A cysteine sits among leucines and valines on a helical face of the target, a ribbon-helix-helix domain-containing protein. Glutamates border this greasy patch, which is the site for a 73-residue helical minibinder. All structures and binding effects here are computed, and none has been measured.

Target sequence: MCEVFVRQDPRRYEPVTRKLRLNGQSTSIRLEQAFWDILDEIAISEGQTTPGFLSTLQSEVLELEGEPVNFTSLLRCACLVQLELRGRGGQDFRDAARQVAQAA

Starting binder: SSLSSSEFIKLALLVNEIQKDSGEDIDIAELARILVKMVEDGDETMAELLEKYKSMSPEEKKKFLEKMKAAAQ

Predicted structure:
Amino acid sequence: MCEVFVRQDPRRYEPVTRKLRLNGQSTSIRLEQAFWDILDEIAISEGQTTPGFLSTLQSEVLELEGEPVNFTSLLRCACLVQLELRGRGGQDFRDAARQVAQAA
Amino acid sequence: SSLSSSEFIKLALLVNEIQKDSGEDIDIAELARILVKMVEDGDETMAELLEKYKSMSPEEKKKFLEKMKAAAQ
Repeated sequence: MCEVFVRQDPRRYEPVTRKLRLNGQSTSIRLEQAFWDILDEIAISEGQTTPGFLSTLQSEVLELEGEPVNFTSLLRCACLVQLELRGRGGQDFRDAARQVAQAA
Repeated sequence: SSLSSSEFIKLALLVNEIQKDSGEDIDIAELARILVKMVEDGDETMAELLEKYKSMSPEEKKKFLEKMKAAAQ
């Protein structure tokens, strides 16, 4: 069962501010709850805490960009990109089919 | 998906930059799909594509964005 669909929260579209320590600095980030849910899922899949994943993303932004980036906008884009990549179910189905064939 | 964490981050950065420059006129889901396909089919990595886009003149970006918009139809 997909927990995202089962955990429909009526406040899904409400902005939520999290106070996080990113790379040693206190940072406040305001995002809709739905985006926080996706960021939490990305972090888990990467074997990191959410602050850990956001710190990694911030560090890579600083390394790649010589200019400030609107971090909230980037986080929203990352969430939407993740949803698109998850929606490429052909690859996921192929991986699942391979596992079943090996188990038989 | 098959993207590494580093490639995913670069894709997100590139999508964010394109959305800023296009005034959000291109569907993010289609843009992400097209960019991944370009890297899979072409000679460029996601990092090289990001750097190439960032180095484009305004006129080069305009042509590139028109191409992406047409591909996203």

The binder's first helix lies along the patch, with its second and third helices reaching the edges. Each candidate is made from the best design so far, called the template, and compared with it. Swaps are always in the binder.

## Candidate 1: position 40

Glu40, in the second helix, has no steady contact with the target. What consequence does Glu40 to Thr have for binding?

Predicted binding becomes weaker, and the swap is dropped. The candidate cannot be placed reliably on the target, a result the contacts do not explain.

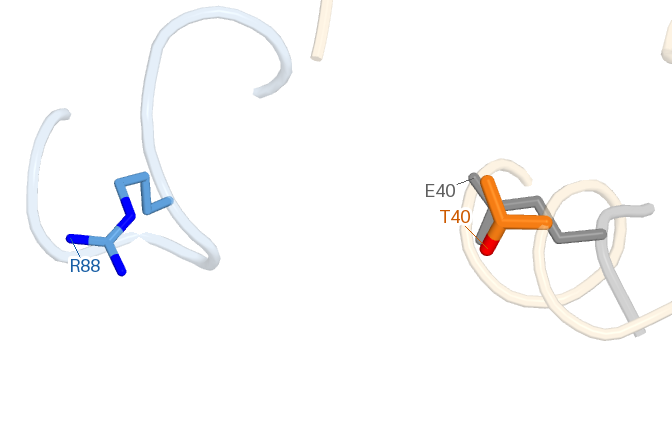
Glu40 to Thr near target Arg88, with the old side chain in gray, the new one in orange and the target's residues in blue. Dashes in these pictures mark polar contacts in a single prediction; only those that persist from model to model count as bonds in the text.

## Candidate 2: position 8

Phe8, in the first helix, rests against target Ala78, Val81, Gln82 and Leu85. Would Phe8 to Glu disrupt binding?

Yes, predicted binding suffers badly, and no convincing complex forms. Burying a charge in place of an aromatic ring is probably too costly in this mostly nonpolar pocket.

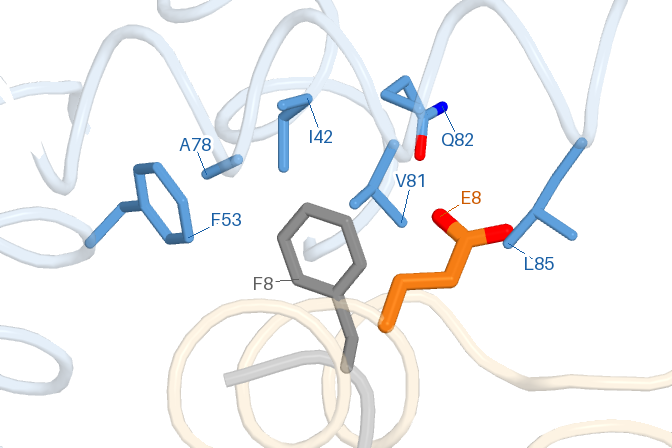
Phe8 to Glu among target Ile42, Phe53, Ala78, Val81, Gln82 and Leu85.

## Candidate 3: position 28

Ile28, in the second helix, leans on target Leu80. Which binds more tightly, the Ile28 to Glu candidate or the template?

The template is predicted to, by a wide margin. The candidate finds no dependable position, likely because glutamate prefers water to a leucine neighbor.

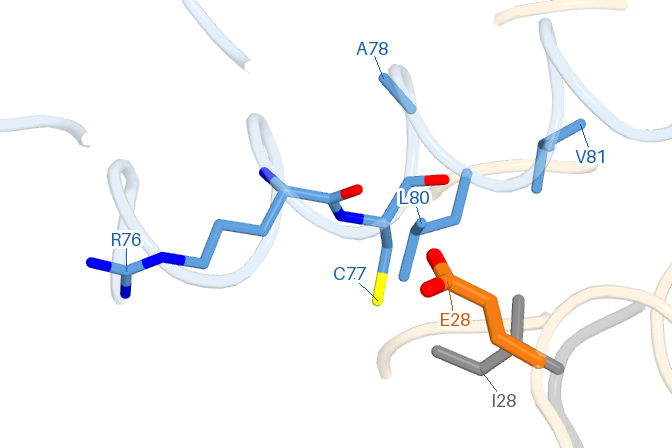
Ile28 to Glu near target Cys77, Leu80 and Val81.

## Candidate 4: position 29

Ala29, in the second helix, sits against target Glu84. Would Ala29 to Asp help or hurt the interaction?

It is predicted to hurt greatly, leaving the binder's placement uncertain. Repulsion between two acids is plausible, as is crowding by the larger side chain.

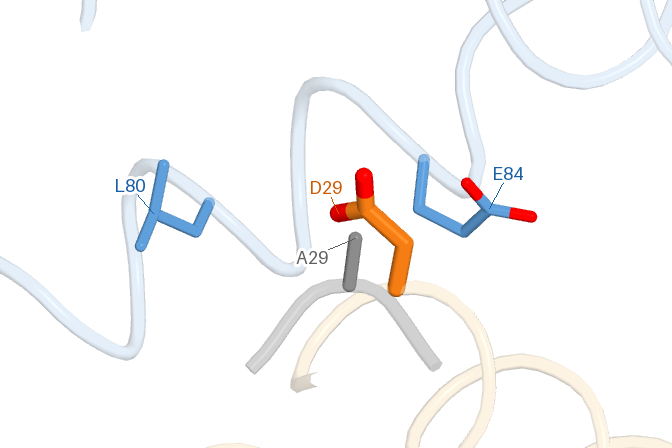
Ala29 to Asp beside target Leu80 and Glu84.

## Candidate 5: positions 16 and 29

Asn16, in the first helix, hydrogen-bonds to target Ser73 and touches Leu74 and Cys77, while Ala29 meets target Glu84. What do Asn16 to Ala and Ala29 to Glu together do to binding?

Modelled binding becomes much weaker, with no trustworthy arrangement of the chains. One swap removes a hydrogen-bonding group and the other brings like charges together, so either could be responsible.

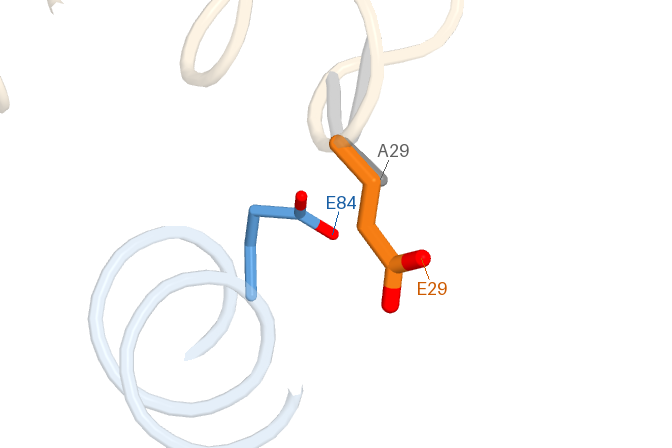
Ala29 to Glu beside target Glu84.

## Candidate 6: positions 16 and 29 again

The template still has Asn16 bonded to target Ser73 and Ala29 against target Glu84. Would Asn16 to Ala with Ala29 to Met disrupt binding?

Yes, the predicted loss is large, and again the binder has no clear seat. Methionine is neutral, so added charge cannot be the cause here. Its bulk, the missing amide or both may be.

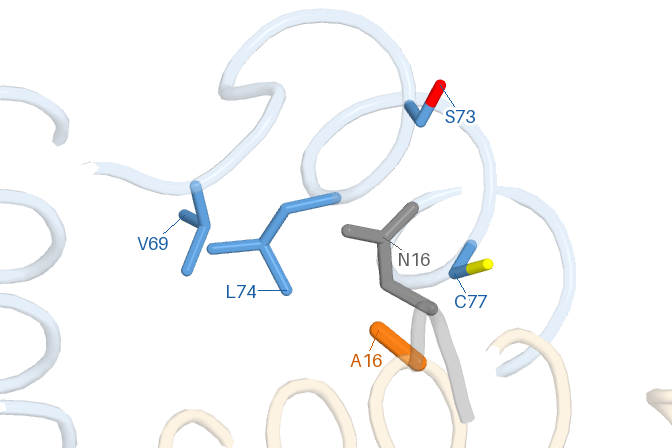
Asn16 to Ala near target Val69, Ser73, Leu74 and Cys77.

## Candidate 7: position 11

Leu11, in the first helix, touches target Val81. Does the Leu11 to Phe candidate or the template bind more tightly?

Neither; they look about equivalent in the prediction, so the template stays. The ring still meets Val81, but the binder shifts. Ser5 gains target Phe53, Phe8 trades target Val81 and Gln82 for Leu39 and Leu57, and Val15 leaves target Val81. The gains and losses may cancel.

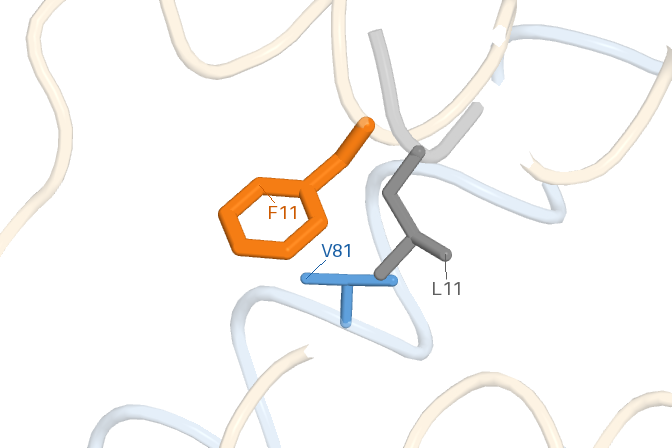
Leu11 to Phe beside target Val81.

## Candidate 8: position 17

Glu17, in the first helix, lies close to target Glu65. Would Glu17 to Leu help or hurt?

It helps predicted binding, and this candidate becomes the template. Leu17 lies against target Glu65, while Leu13 loses touch with target Leu74. The swap probably relieves repulsion between negative charges and offers a nonpolar surface to the glutamate's carbon stem.

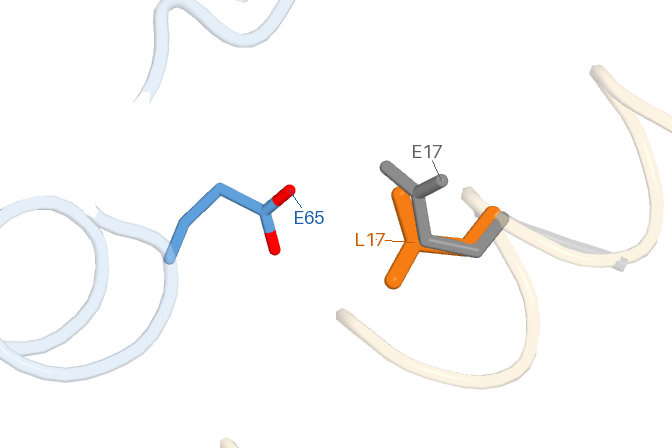
Glu17 to Leu beside target Glu65.

## Candidate 9: position 10

In this template, Lys10 of the first helix lies along target Leu64. How does Lys10 to Ala affect binding?

Computed binding becomes weaker, so lysine stays. Alanine makes no lasting contact, although Leu13 regains target Leu74 and Val36 reaches target Phe93. A longer side chain may be useful for covering this edge of the interface.

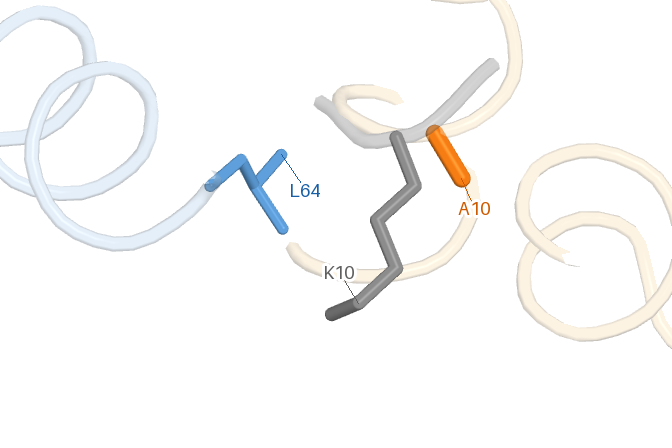
Lys10 to Ala beside target Leu64.

## Candidate 10: positions 24 and 47

Neither Glu24, in a loop, nor Ala47, in the third helix, touches the target steadily. Would Glu24 to Gly with Ala47 to Ile disrupt binding?

No, the pair enhances predicted binding, and both swaps enter the template. Gly24 stays clear of the target, Ile47 only grazes target Leu64, and Phe8 loses target Leu85. These contacts explain little. An easier loop turn or less negative charge might contribute, but neither swap can be credited alone.

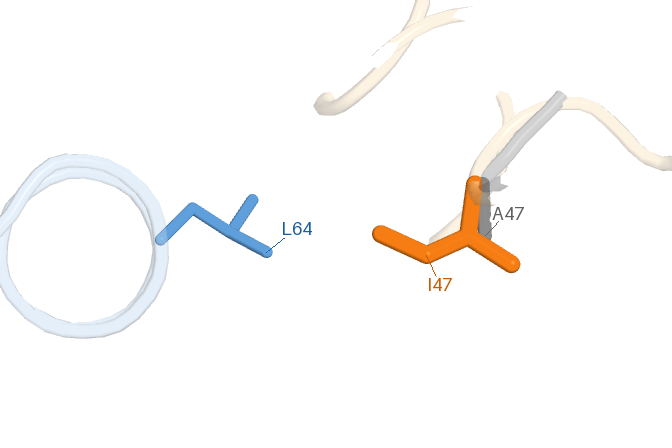
Ala47 to Ile near target Leu64.

## Candidate 11: position 16

Asn16 still hydrogen-bonds to target Ser73 and touches Leu74 and Cys77. Between the Asn16 to Ile candidate and the template, which binds more tightly?

The template is far ahead in predicted binding. Isoleucine keeps the Leu74 and Cys77 contacts, and Arg33 gains target Phe93, but the hydrogen bond is gone. Nonpolar packing seems a poor substitute for it.

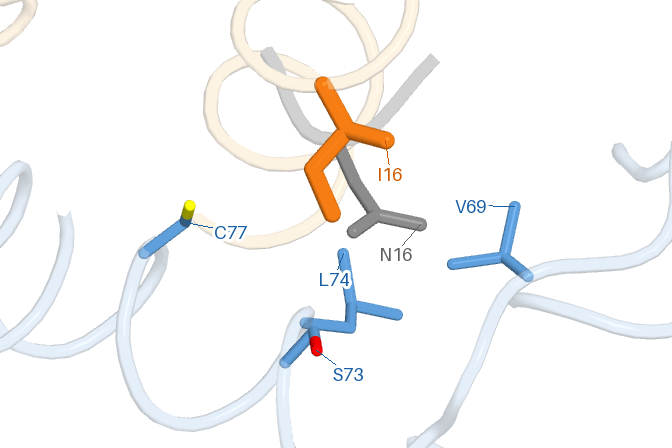
Asn16 to Ile near target Val69, Ser73, Leu74 and Cys77.

## Candidate 12: position 8

Phe8 now nestles among target Ile42, Ala78, Val81 and Gln82. Would Phe8 to Ser help or hurt?

It hurts modelled binding severely. Serine merely brushes target Val81 and Leu85, though Leu13 recovers target Leu74. With both a charged and a small polar replacement faring badly, the pocket appears to need a large hydrophobic group.

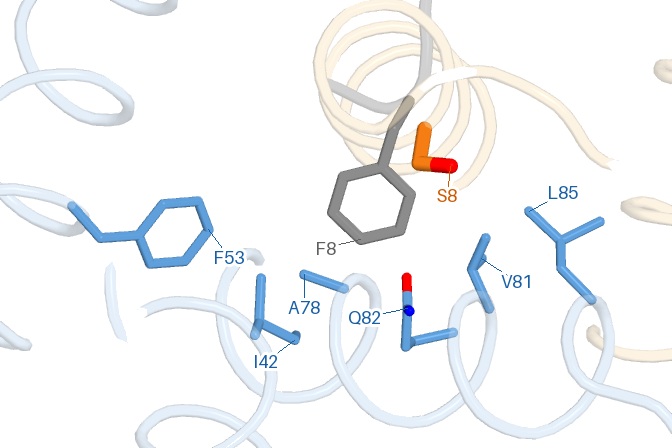
Phe8 to Ser among target Ile42, Phe53, Ala78, Val81, Gln82 and Leu85.

## Candidate 13: position 46

Met46, early in the third helix, has no regular partner on the target. What consequence does Met46 to Pro have?

Predicted binding becomes much stronger, and the swap joins the template. Proline makes no steady contact either. Elsewhere, Phe8 gains target Phe53 and Leu85, Leu13 gains target Val61, and Ala29 leaves target Glu84. Proline is often tolerated near the start of a helix, where it may stiffen the backbone and indirectly improve the binder's fit.

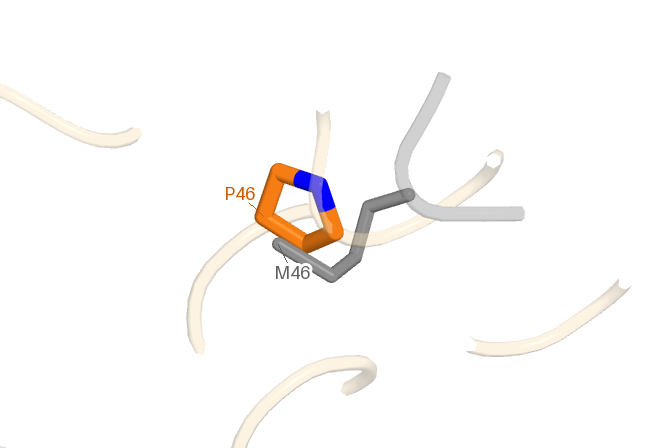
Met46 to Pro, with no target residue close enough to be drawn.

## Candidate 14: position 10

Lys10 continues to rest on target Leu64. Would Lys10 to Gln disrupt binding?

No, computed binding looks undisturbed, and the template is retained. Glutamine only skims Leu64. Taken with the alanine result, this suggests that length matters more here than positive charge or close packing.

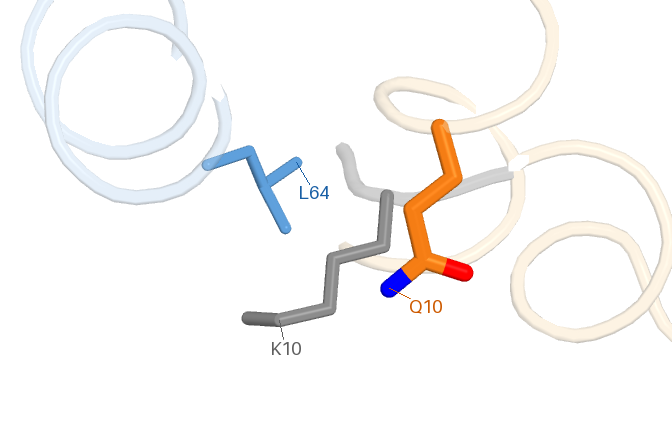
Lys10 to Gln beside target Leu64.

## Candidate 15: positions 6 and 40

Ser6, in the first helix, just reaches target Glu60, and Glu40 now grazes target Leu85. Which binds more tightly, the template or a candidate with Ser6 to Lys and Glu40 to Ile?

Neither has a clear predicted advantage, so neither swap is kept. Lys6 forms a salt bridge with target Glu60 and Ile40 settles on target Leu85, while Ala32 loses target Val81. Gains at the rim may be offset by that more central loss.

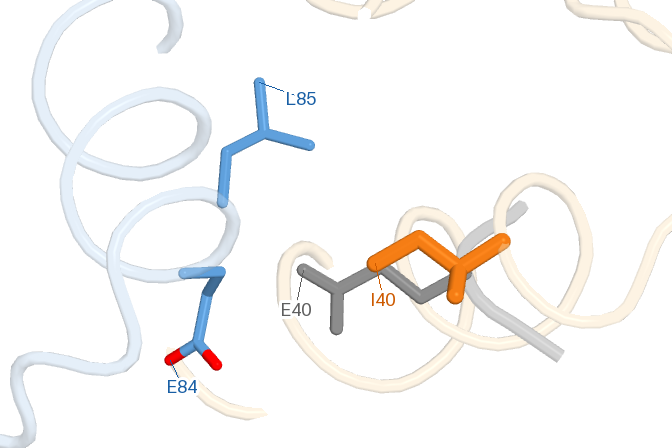
Glu40 to Ile near target Glu84 and Leu85.

## Candidate 16: position 15

Val15, in the first helix, presses against target Cys77. Would Val15 to Ile help or hurt?

It hurts predicted binding greatly. Isoleucine still touches Cys77, but Leu13 trades target Val61 for Leu74, Ala32 leaves target Val81, and Ile28 and Ala29 reach target Ala97 and Phe93, respectively. One extra carbon in a snug spot may be enough to displace the binder.

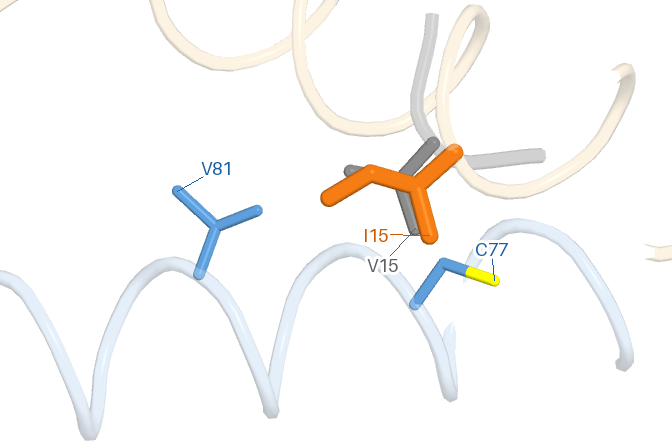
Val15 to Ile beside target Cys77 and Val81.

## Candidate 17: position 32

Ala32, in the second helix, tucks against target Leu80 and Val81. What does Ala32 to Lys do to binding?

Binding is predicted to become much weaker, and no reliable complex emerges. A long, charged side chain probably cannot fit where a methyl group meets two nonpolar residues.

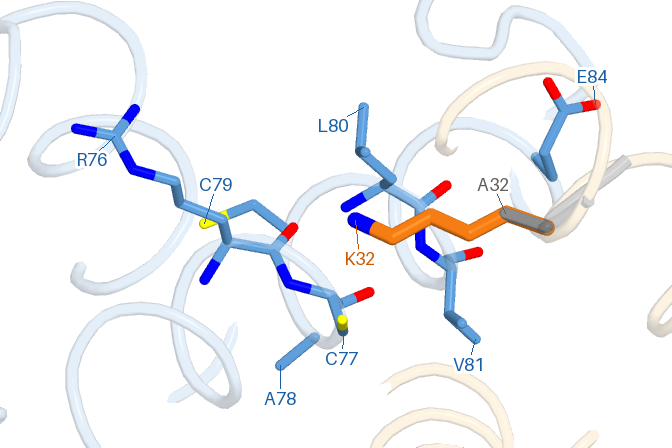
Ala32 to Lys near target Cys77, Leu80, Val81 and Glu84.

## Candidate 18: position 13

Leu13, in the first helix, contacts target Val61, Leu64 and Glu65. Would Leu13 to Asn disrupt binding?

No, modelled binding is about the same, and leucine stays. Asparagine gives up Leu64 but keeps the other two neighbors and hydrogen-bonds to Glu65, while Ala32 loses target Val81. The new bond may make up for the lost packing.

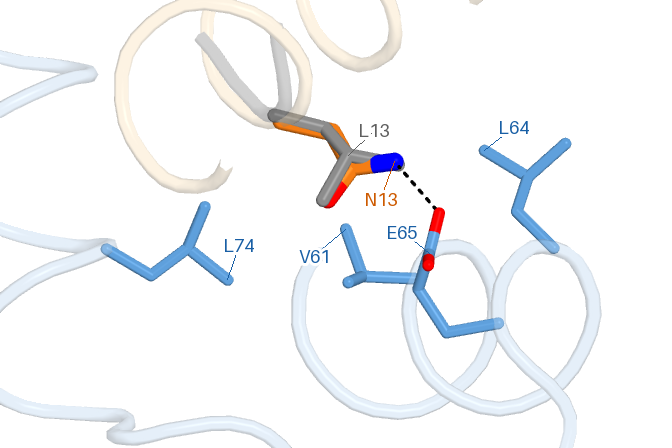
Leu13 to Asn among target Val61, Leu64, Glu65 and Leu74.

## Candidate 19: position 16

Asn16 lies against target Ser73, Leu74 and Cys77, hydrogen-bonding to the serine. Does the Asn16 to Met candidate or the template bind more tightly?

The prediction favors the template. Methionine touches all three and target Val69 too, but lacks the hydrogen bond. Ile28 gains target Ala97, Ala29 and Arg33 gain target Phe93, and Ala32 loses target Val81. As with isoleucine, the missing polar bond is a likely cause.

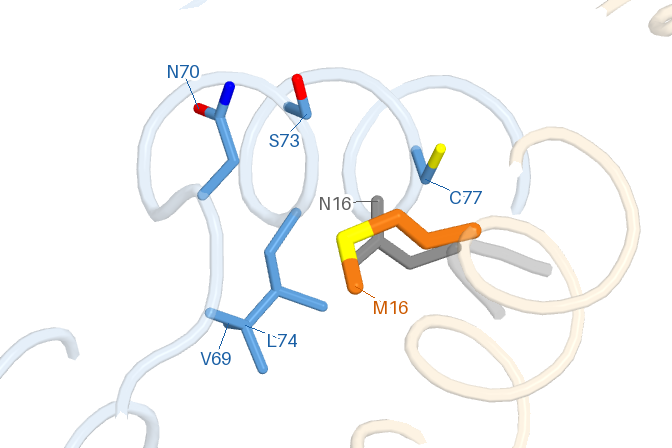
Asn16 to Met near target Val69, Asn70, Ser73, Leu74 and Cys77.

## What the target wants

Candidate 13 ranks best overall, far above the start in predicted binding. It carries Glu17 to Leu, Glu24 to Gly, Met46 to Pro and Ala47 to Ile.

Final binder: SSLSSSEFIKLALLVNLIQKDSGGDIDIAELARILVKMVEDGDETPIELLEKYKSMSPEEKKKFLEKMKAAAQ

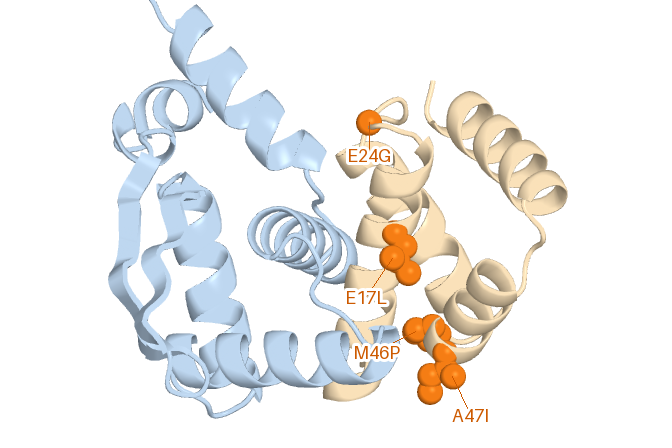
The whole final complex, with the target pale blue, the binder pale orange and side chains that differ from the start as orange spheres.

The predictions favor an interface carried by the binder's first two helices. Position 8 needs a large hydrophobic group, here phenylalanine, for the pocket lined by target Ile42, Phe53, Ala78, Val81, Gln82 and Leu85. Position 16 does best with asparagine bonded to target Ser73. Val15, Ile28 and Ala32 supply closely fitted nonpolar side chains over target Cys77, Leu80 and Val81.

Toward the edges, the predictions prefer leucine to glutamate at position 17 and a long side chain at 10. They accept leucine or phenylalanine at 11 and leucine or asparagine at 13. They also favor Pro46 and the pairing of Gly24 with Ile47, despite little direct contact.

The changes to avoid, by these predictions, are charges on the greasy patch, acids facing target Glu65 or Glu84, extra bulk at binder positions 15 and 32, and trading the Asn16 hydrogen bond for more packing.